Side-chain changes in a minibinder against an RrF2 family regulator

The target was an RrF2 family transcriptional regulator from Hyphomicrobiales.

Target sequence: MIDLRYPTALQIVLSLAVARESGQRCTSGELAEGLGANPVLVRKLLVPLVQRGIVASSIGKNGGVWLARPADEVTLLEVYQASVDDRRLFTVRPNVPPRCVVSRNIDWFVDGLTREAEAQLASLLAGKTIAQALQEMRARDSS

Starting binder sequence: GEEELEDIMRELIERFAEHNPALAILFTLLANDNDVDEDEVTEMFNEMVADVDDQDELRELNRQYLRILRRLRRARRQ

Predicted complex (target, then binder):
Amino acid sequence: MIDLRYPTALQIVLSLAVARESGQRCTSGELAEGLGANPVLVRKLLVPLVQRGIVASSIGKNGGVWLARPADEVTLLEVYQASVDDRRLFTVRPNVPPRCVVSRNIDWFVDGLTREAEAQLASLLAGKTIAQALQEMRARDSS
Amino acid sequence: GEEELEDIMRELIERFAEHNPALAILFTLLANDNDVDEDEVTEMFNEMVADVDDQDELRELNRQYLRILRRLRRARRQ
């Protein structure tokens, strides 16, 4: 099964960053339509984005959804963390019988590997902002 | 006068903002949308009431849910 939560959350935030440049706001339904994404998924992803202060929303004629902070202050890591919630990159198998050197130590080894992989991913994603990602996309588009 | 979906959603947001901020955000998102799915609203209300033990509060929530459904169904027939 392909997990589209992070790529969709990232596209949402990038789209709102573009809209912010022209002072535009949109509804969650308009976002979903423009992304070609399931609106239920978009709304579910928007909730933690709002809770973490990446996106803002308000009701009313001048309401909608918009980027709460400048695009150069939002890291790719923040968007990732909002989209994955409490999920680990890898999980250990539960209830493995301790029968040999492998089965007695696999939980420790997988947990260590998972922590290292998550640290590397976090380092990668923390090093880039939404503004930088947009700059890269625009540079590629113009070449 | 006419009871707008936005006004109904605003009342729900105000009622639940302190106790269930995630659902209050979700109602905010839906209140601005032009084409709201009835199944999504139903799912939201099921999640909202799952932890509610107060029968008067449950009754009020169900009443607001029916108001939203009635408004959505009326809008679609037009």
């Amino acid at each position: 099964m392909i997990d589209l939560r992070y790529p969709t959350a990232l596209q949402i935030v990038l789209s709102l960053a573009v809209a912010r440049e022209s002072g535009q706001r949109c509804t969650s339904g308009e976002l979903a339509e423009g992304l070609g994404a399931n609106p239920v998924l978009v709304r579910k992803l928007l909730v933690p984005l709002v809770q973490r202060g990446i996106v803002a929303s308000s009701i009313g004629k001048n309401g909608g959804v918009w980027l709460a902070r400048p695009a150069d202050e939002v890291t790719l890591l923040e968007v990732y963390q909002a989209s994955v919630d409490d999920r680990r990159l890898f999980t250990v198998r539960p209830n493995v019988p301790p029968r040999c050197v492998v089965s007695r130590n696999i939980d420790w080894f997988v947990d260590g590997l998972t922590r290292e992989a998550e640290a590397q991913l976090a380092s990668l994603l923390a090093g880039k902002t939404i503004a930088q990602a947009l700059q890269e996309m625009r540079a590629r588009d113009s070449s | 006068g006419e009871e707008e979906l936005e006004d109904i959603m605003r009342e729900l947001i105000e009622r639940f903002a302190e106790h269930n901020p995630a659902l209050a955000i979700l109602f905010t998102l839906l209140a601005n949308d032009n084409d709201v799915d009835e199944d999504e609203v139903t799912e939201m209300f099921n999640e909202m009431v799952a932890d509610v033990d107060d029968q008067d509060e449950l009754r009020e929530l169900n009443r607001q849910y029916l108001r939203i459904l009635r408004r959505l169904r009326r809008a679609r027939r037009q």

Every structure and every effect on binding described here was predicted by computation, and none was measured.

The first candidate carried the binder changes E11->R/L30->F/I68->L. Of the old residues, only L30, in helix 2, touched the target, resting against R43. The candidate was inferior to the starting design by the score. F30 still met target R43, but binder N32 lost its packing against target T27. The larger ring may have disturbed the end of the helix, although the other changes could also have contributed.

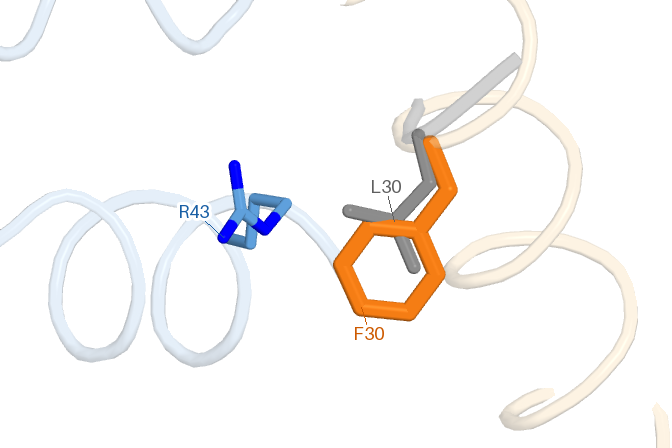
L30->F beside target R43, with the old side chain in gray, the new one in orange and target residues in blue. Throughout, dashed lines are the polar contacts of just the one model drawn; a bond that most other predictions lack is treated as absent in the text.

The second candidate, again built on the start, was I13->L/D33->Q/E40->D. I13 in helix 1 grazed target I59. D33, in the loop after helix 2, hydrogen-bonded to target T27, S28 and G29 and formed a salt bridge with R43, while E40 in helix 3 touched target V40 and also paired with R43. These changes were predicted to destabilize the complex severely. The binder could no longer be placed reliably, perhaps because the longer, neutral glutamine could not sustain the aspartate's polar network.

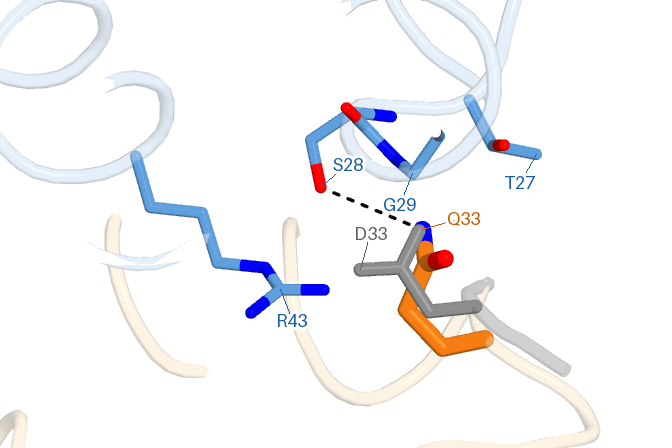
D33->Q with target T27, S28, G29 and R43.

In M9->I/R10->L/L26->D, the helix 1 residues had lain against target I59, M9 only marginally, and L26 in helix 2 had covered target R43 and V47. The combination was expected to reduce affinity. I9 and L10 both packed against target I59, and D26 formed a salt bridge with target R43. However, binder D33 lost its own bridge to that arginine and N32 its hydrogen bond to target G60, so the new carboxylate may have competed with an existing network.

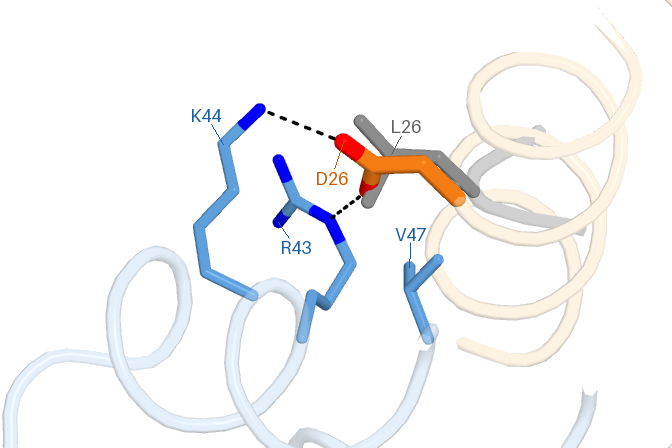
L26->D with target R43, K44 and V47.

The candidate D33->E/E40->Q/E43->Q altered three acidic residues: D33 and E40 had paired with target R43, and E43, in helix 3, with target K44. By the score it was inferior to the running best. E33 preserved most of the aspartate's bonds, though not the one to target T27. Q40 only packed against target V40, and Q43 made no lasting contact. Losing negative charge opposite a basic patch was a plausible cause.

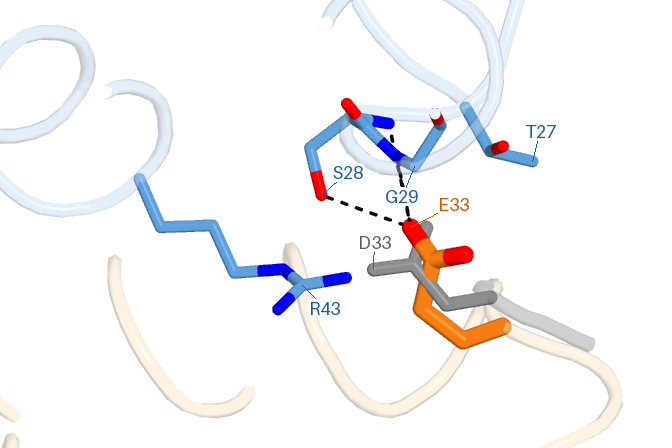
D33->E with target T27, S28, G29 and R43.

Next came L26->V/N32->F. L26 had touched target R43 and V47, and N32, at the end of helix 2, had sat against target T27 and I59 while hydrogen-bonding to the backbone of S58 and G60. A large reduction in affinity was expected. No dependable binding arrangement emerged. Phenylalanine cannot make an amide's hydrogen bonds and was probably too bulky for this target loop, though the smaller valine may have added to the loss.

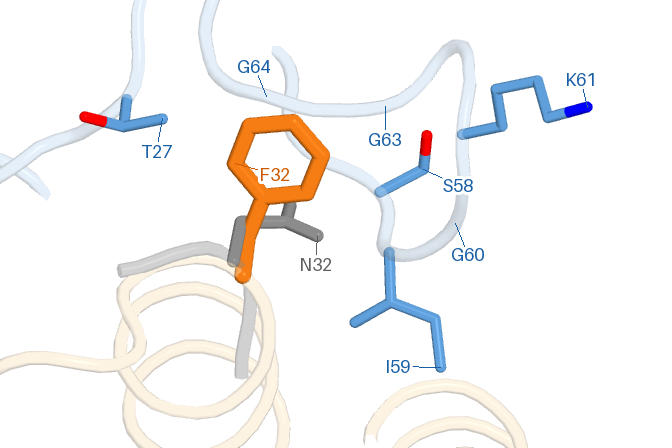
N32->F with target T27 and loop residues including S58, I59 and G60.

The changes F16->V/N46->E fell in helices 1 and 3, at positions with no persistent target contact. Predicted affinity was essentially unchanged, and the start remained the running best. Neither new residue reached the target, and an added contact between binder M48 and target V47 brought no evident benefit.

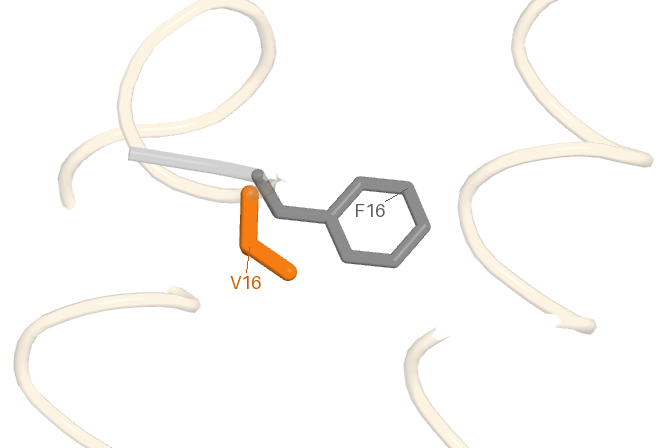
F16->V, with no target residue near enough to draw.

The candidate L29->F/N32->K/E40->Q replaced the helix 2 leucine that nestled among target S28, R43 and L46, along with N32 at the target's S58 and G60 and E40 at its V40 and R43. It was far inferior by the score. The model found no convincing placement for the binder. Crowding by the aromatic ring, loss of the asparagine's hydrogen bonds and removal of a negative charge could each have played a part.

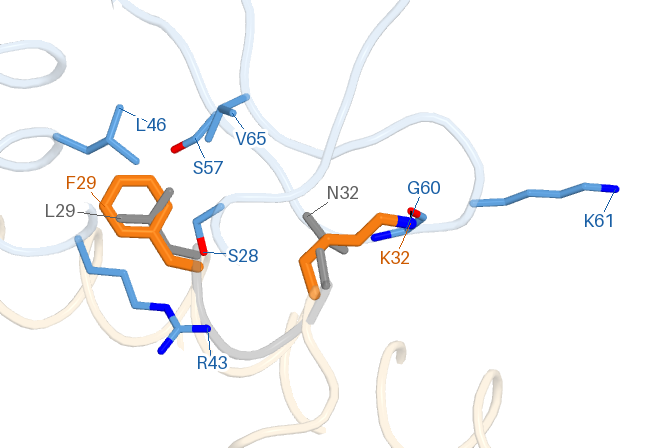
L29->F/N32->K with target residues including S28, R43, L46 and G60.

With R10->I/N32->S, the residues exchanged had both touched target I59, and N32 had also bonded to the target backbone on either side of it. The pair was predicted to destabilize the complex greatly. I10 maintained the contact with target I59, but S32 only skimmed the loop, and binder L29 drew away from target S28. Serine, although polar, was probably too short to make the asparagine's bonds.

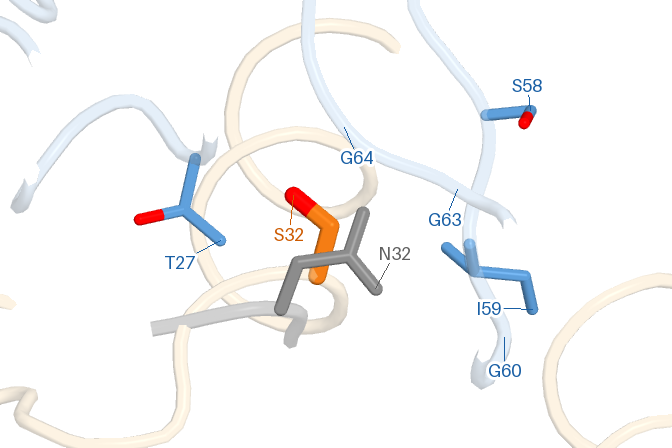
N32->S with target T27, S58, I59, G60, G63 and G64.

The following candidate was L30->I/M44->E. L30 had leaned on target R43, whereas M44 in helix 3 had no regular partner on the target. The changes were expected to enhance affinity, and both were carried forward in a new running best. I30 still packed against target R43, while E44 reached target V40 and formed a salt bridge with R43. That pairing may have outweighed the lost contacts of binder L29 with target S28 and of binder N32 and D33 with target T27, but neither change was tested alone.

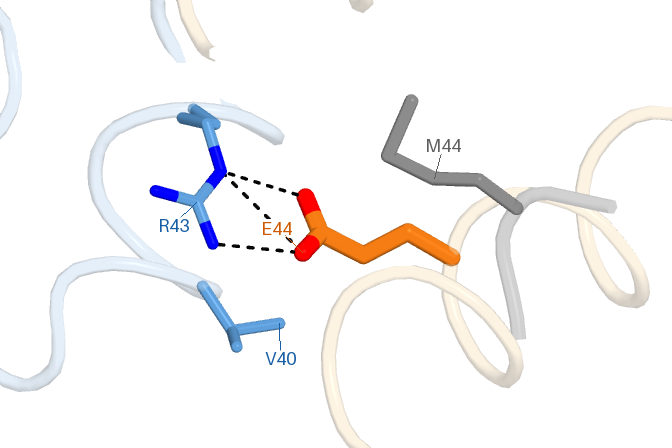
M44->E with target V40 and R43.

On this background, L29->D/E40->L/E44->I replaced the leucine lying against target R43 and L46 and both glutamates at target V40, of which E44 also paired with R43. Affinity was expected to fall sharply. The binder's position became too uncertain to assign contacts. The chemistry had probably been reversed, with a charge facing hydrophobic target L46 and nonpolar side chains near the arginine's charged tip.

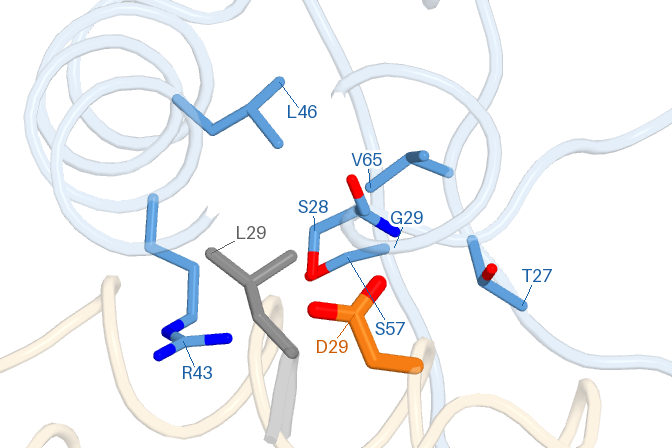
L29->D laid onto the earlier design's pose, with target residues including R43, L46 and V65.

In N32->D/D33->N/E44->I, amide and acid traded places. N32 had bonded to the backbone of target S58 and G60, D33 to target S28 and G29, and both D33 and E44 had paired with target R43. The result was far inferior to the running best by the score. D32 turned its hydrogen bonds toward target S28, N33 merely touched target T27, and I44 left the interface. Loss of the salt bridges and of the original backbone bonds offered a likely explanation.

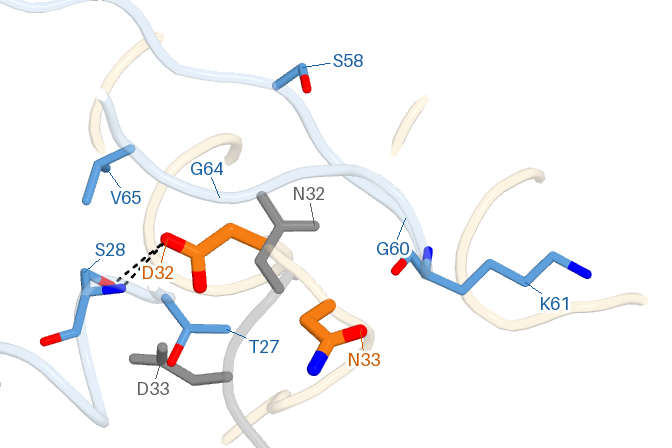
N32->D/D33->N with target residues including T27, S28, S58 and G64.

Another candidate, E6->Y/L29->Y/E44->I, involved E6 in helix 1, then touching target G60, as well as L29 at target R43 and L46 and E44 at target V40 and R43. Strong destabilization of the complex was predicted. No trustworthy bound structure was obtained. As with phenylalanine, a ring at binder position 29 may have been too large, although the acid at 44 was removed at the same time.

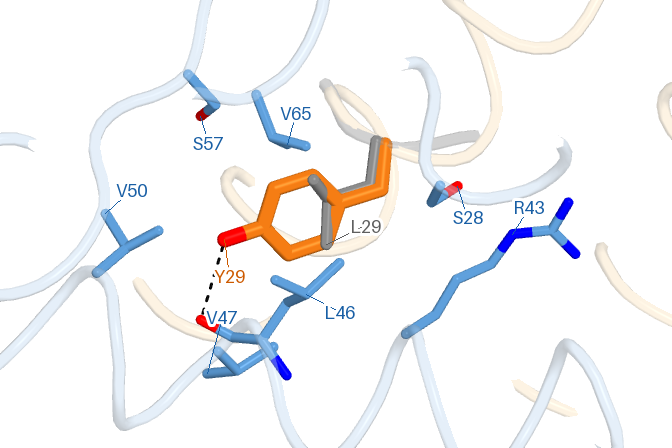
L29->Y with target residues including R43, L46, V50 and V65.

The set E14->R/L29->I/R67->E combined two positions lacking stable target contacts, in helices 1 and 4, with the leucine facing target R43 and L46. It was predicted to stabilize the complex and became the running best, with all three changes retained. I29 kept the leucine's partners and also reached target V65. Elsewhere, binder L26 met target V47 and N32 met target G63, while E6 shifted to target I59 and M48 eased off target V47. Isoleucine may have fitted this hydrophobic site better without adding bulk, though its share of the gain was not isolated.

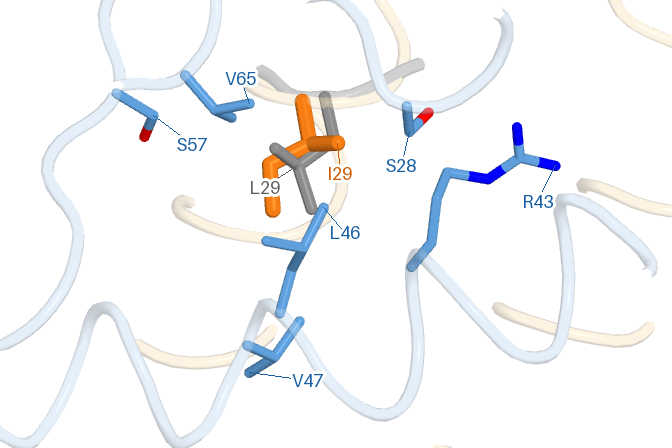
L29->I with target residues including R43, L46 and V65.

The changes N20->D/M48->K/R71->E lay in the loop before helix 2, in helix 3 and in helix 4. Only M48 had approached the target, brushing V47. The candidate was expected to have much lower affinity. None of the new residues held a target contact, yet binder I29 and I30 both lost their packing against target R43, and D33 lost its bond to the backbone of target S28. An indirect shift was possible, but the contacts at the changed positions did not explain so large an effect.

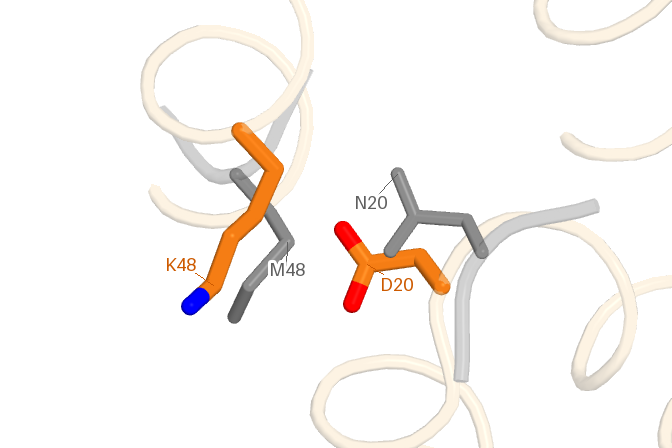
M48->K/N20->D, with the old binder laid onto the new pose and no target residue near enough to draw.

In E18->G/D37->T/E57->A, acidic residues were removed from helix 1, the loop before helix 3 and helix 4, none of them in sustained contact with the target. This candidate was inferior by the score. The replacements also stayed clear of the target. Binder V36 and E40 gained contacts with target R43, while I30 lost its own and D33 loosened its hold on target S28. Glycine may have weakened the helix, or reduced negative charge may have mattered; the contacts did not settle the question.

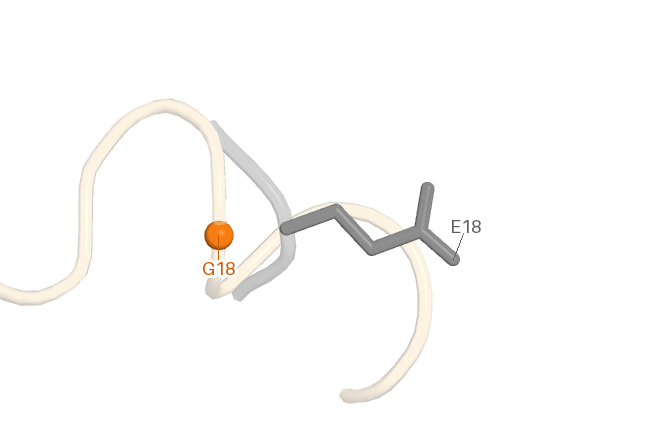
E18->G, with no target residue within drawing range.

The candidate V36->A/E40->D/V49->A shortened three side chains. E40 had packed against target V40, whereas V36 in the loop and V49 in helix 3 had no consistent target partner. It was superior by the score, and all three changes passed into the running best. D40 stayed on target V40, and A36 just grazed target R43. Binder M9 and I13 now packed against target I59 in place of R10, and D33 gained packing on target T27 while giving up some contact with S28. Smaller side chains may have let the binder settle differently. The result also suggested that E40->D had not been the main problem in the second candidate.

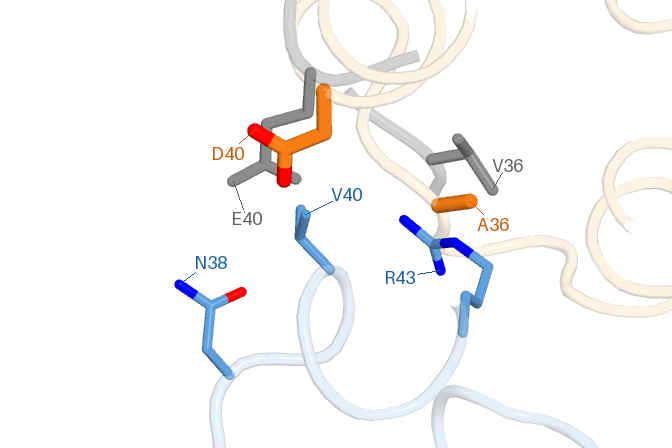
E40->D/V36->A with target N38, V40 and R43.

The changes R10->L/D33->A/E47->F replaced three charged residues. R10 had hydrogen-bonded to the backbone of target I59, D33 had engaged target T27, S28, G29 and R43, and E47 in helix 3 had formed a salt bridge with target K44. Together they were predicted to destabilize the complex. L10 packed against target I59 and F47 against target K44, but A33 scarcely reached its neighbors. Nonpolar contact apparently did not repay the lost hydrogen bonds and salt bridges.

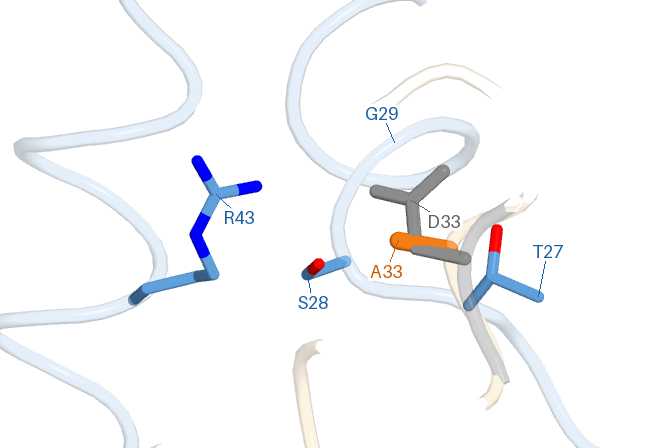
D33->A with target T27, S28, G29 and R43.

The pair I8->E/E60->A affected positions in helices 1 and 4 that made no lasting contact with the target. By the score it was about equal to the running best, which was kept. The new residues likewise stayed off the interface, and only the packing of binder D33 against target T27 disappeared.

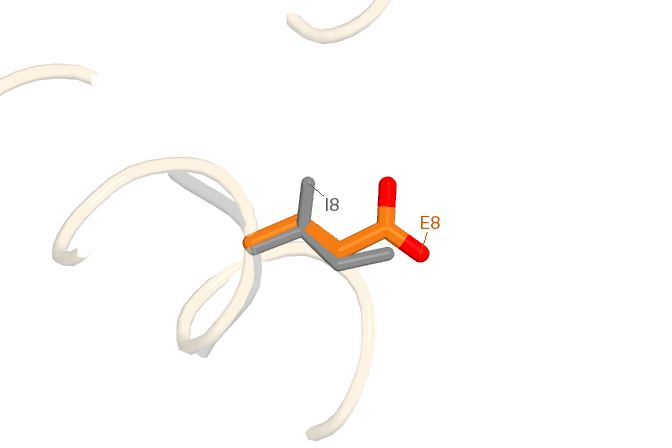
I8->E, with no target residue close enough to show.

The best design overall therefore carried E14->R/L29->I/L30->I/V36->A/E40->D/M44->E/V49->A/R67->E. It was far superior to the start by the score, and its interface was predicted with confidence.

Final binder sequence: GEEELEDIMRELIRRFAEHNPALAILFTIIANDNDADEDDVTEEFNEMAADVDDQDELRELNRQYLEILRRLRRARRQ

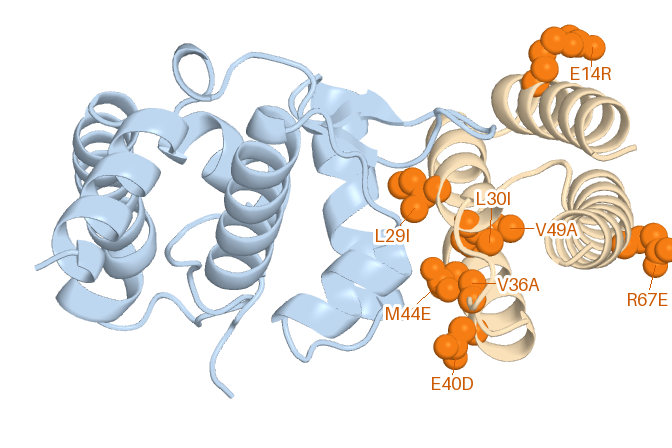
The whole final complex, with the target in pale blue, the binder in pale orange and side chains that differ from the start as orange spheres.

For this target, the predictions favored an aliphatic face on binder helix 2, where I25, L26, I29 and I30 together covered target R43, L46, V47, V50, Q51 and V65. Position 29 appeared to need a medium-sized hydrophobic side chain, leucine or isoleucine. Target I59 was surrounded by binder E6, M9, I13 and A31, with R10 bonding to its backbone and binder T28 lying against target S57 and S58.

Among polar residues, the predictions favored asparagine at binder position 32, bonded to the backbone of target S58 and G60, and aspartate at 33, engaging target S28, G29 and R43. Every candidate that replaced either was inferior, although always with other changes present. They also favored an acidic helix 3, with D40 against target V40, E44 paired with target R43 and E47 with target K44. The predictions argued against aromatic or acidic residues at binder position 29, an acid at 26, and neutralizing the acids that faced the target's basic patch. Positions outside the interface also called for care, since changes there were sometimes neutral and sometimes costly in predicted affinity.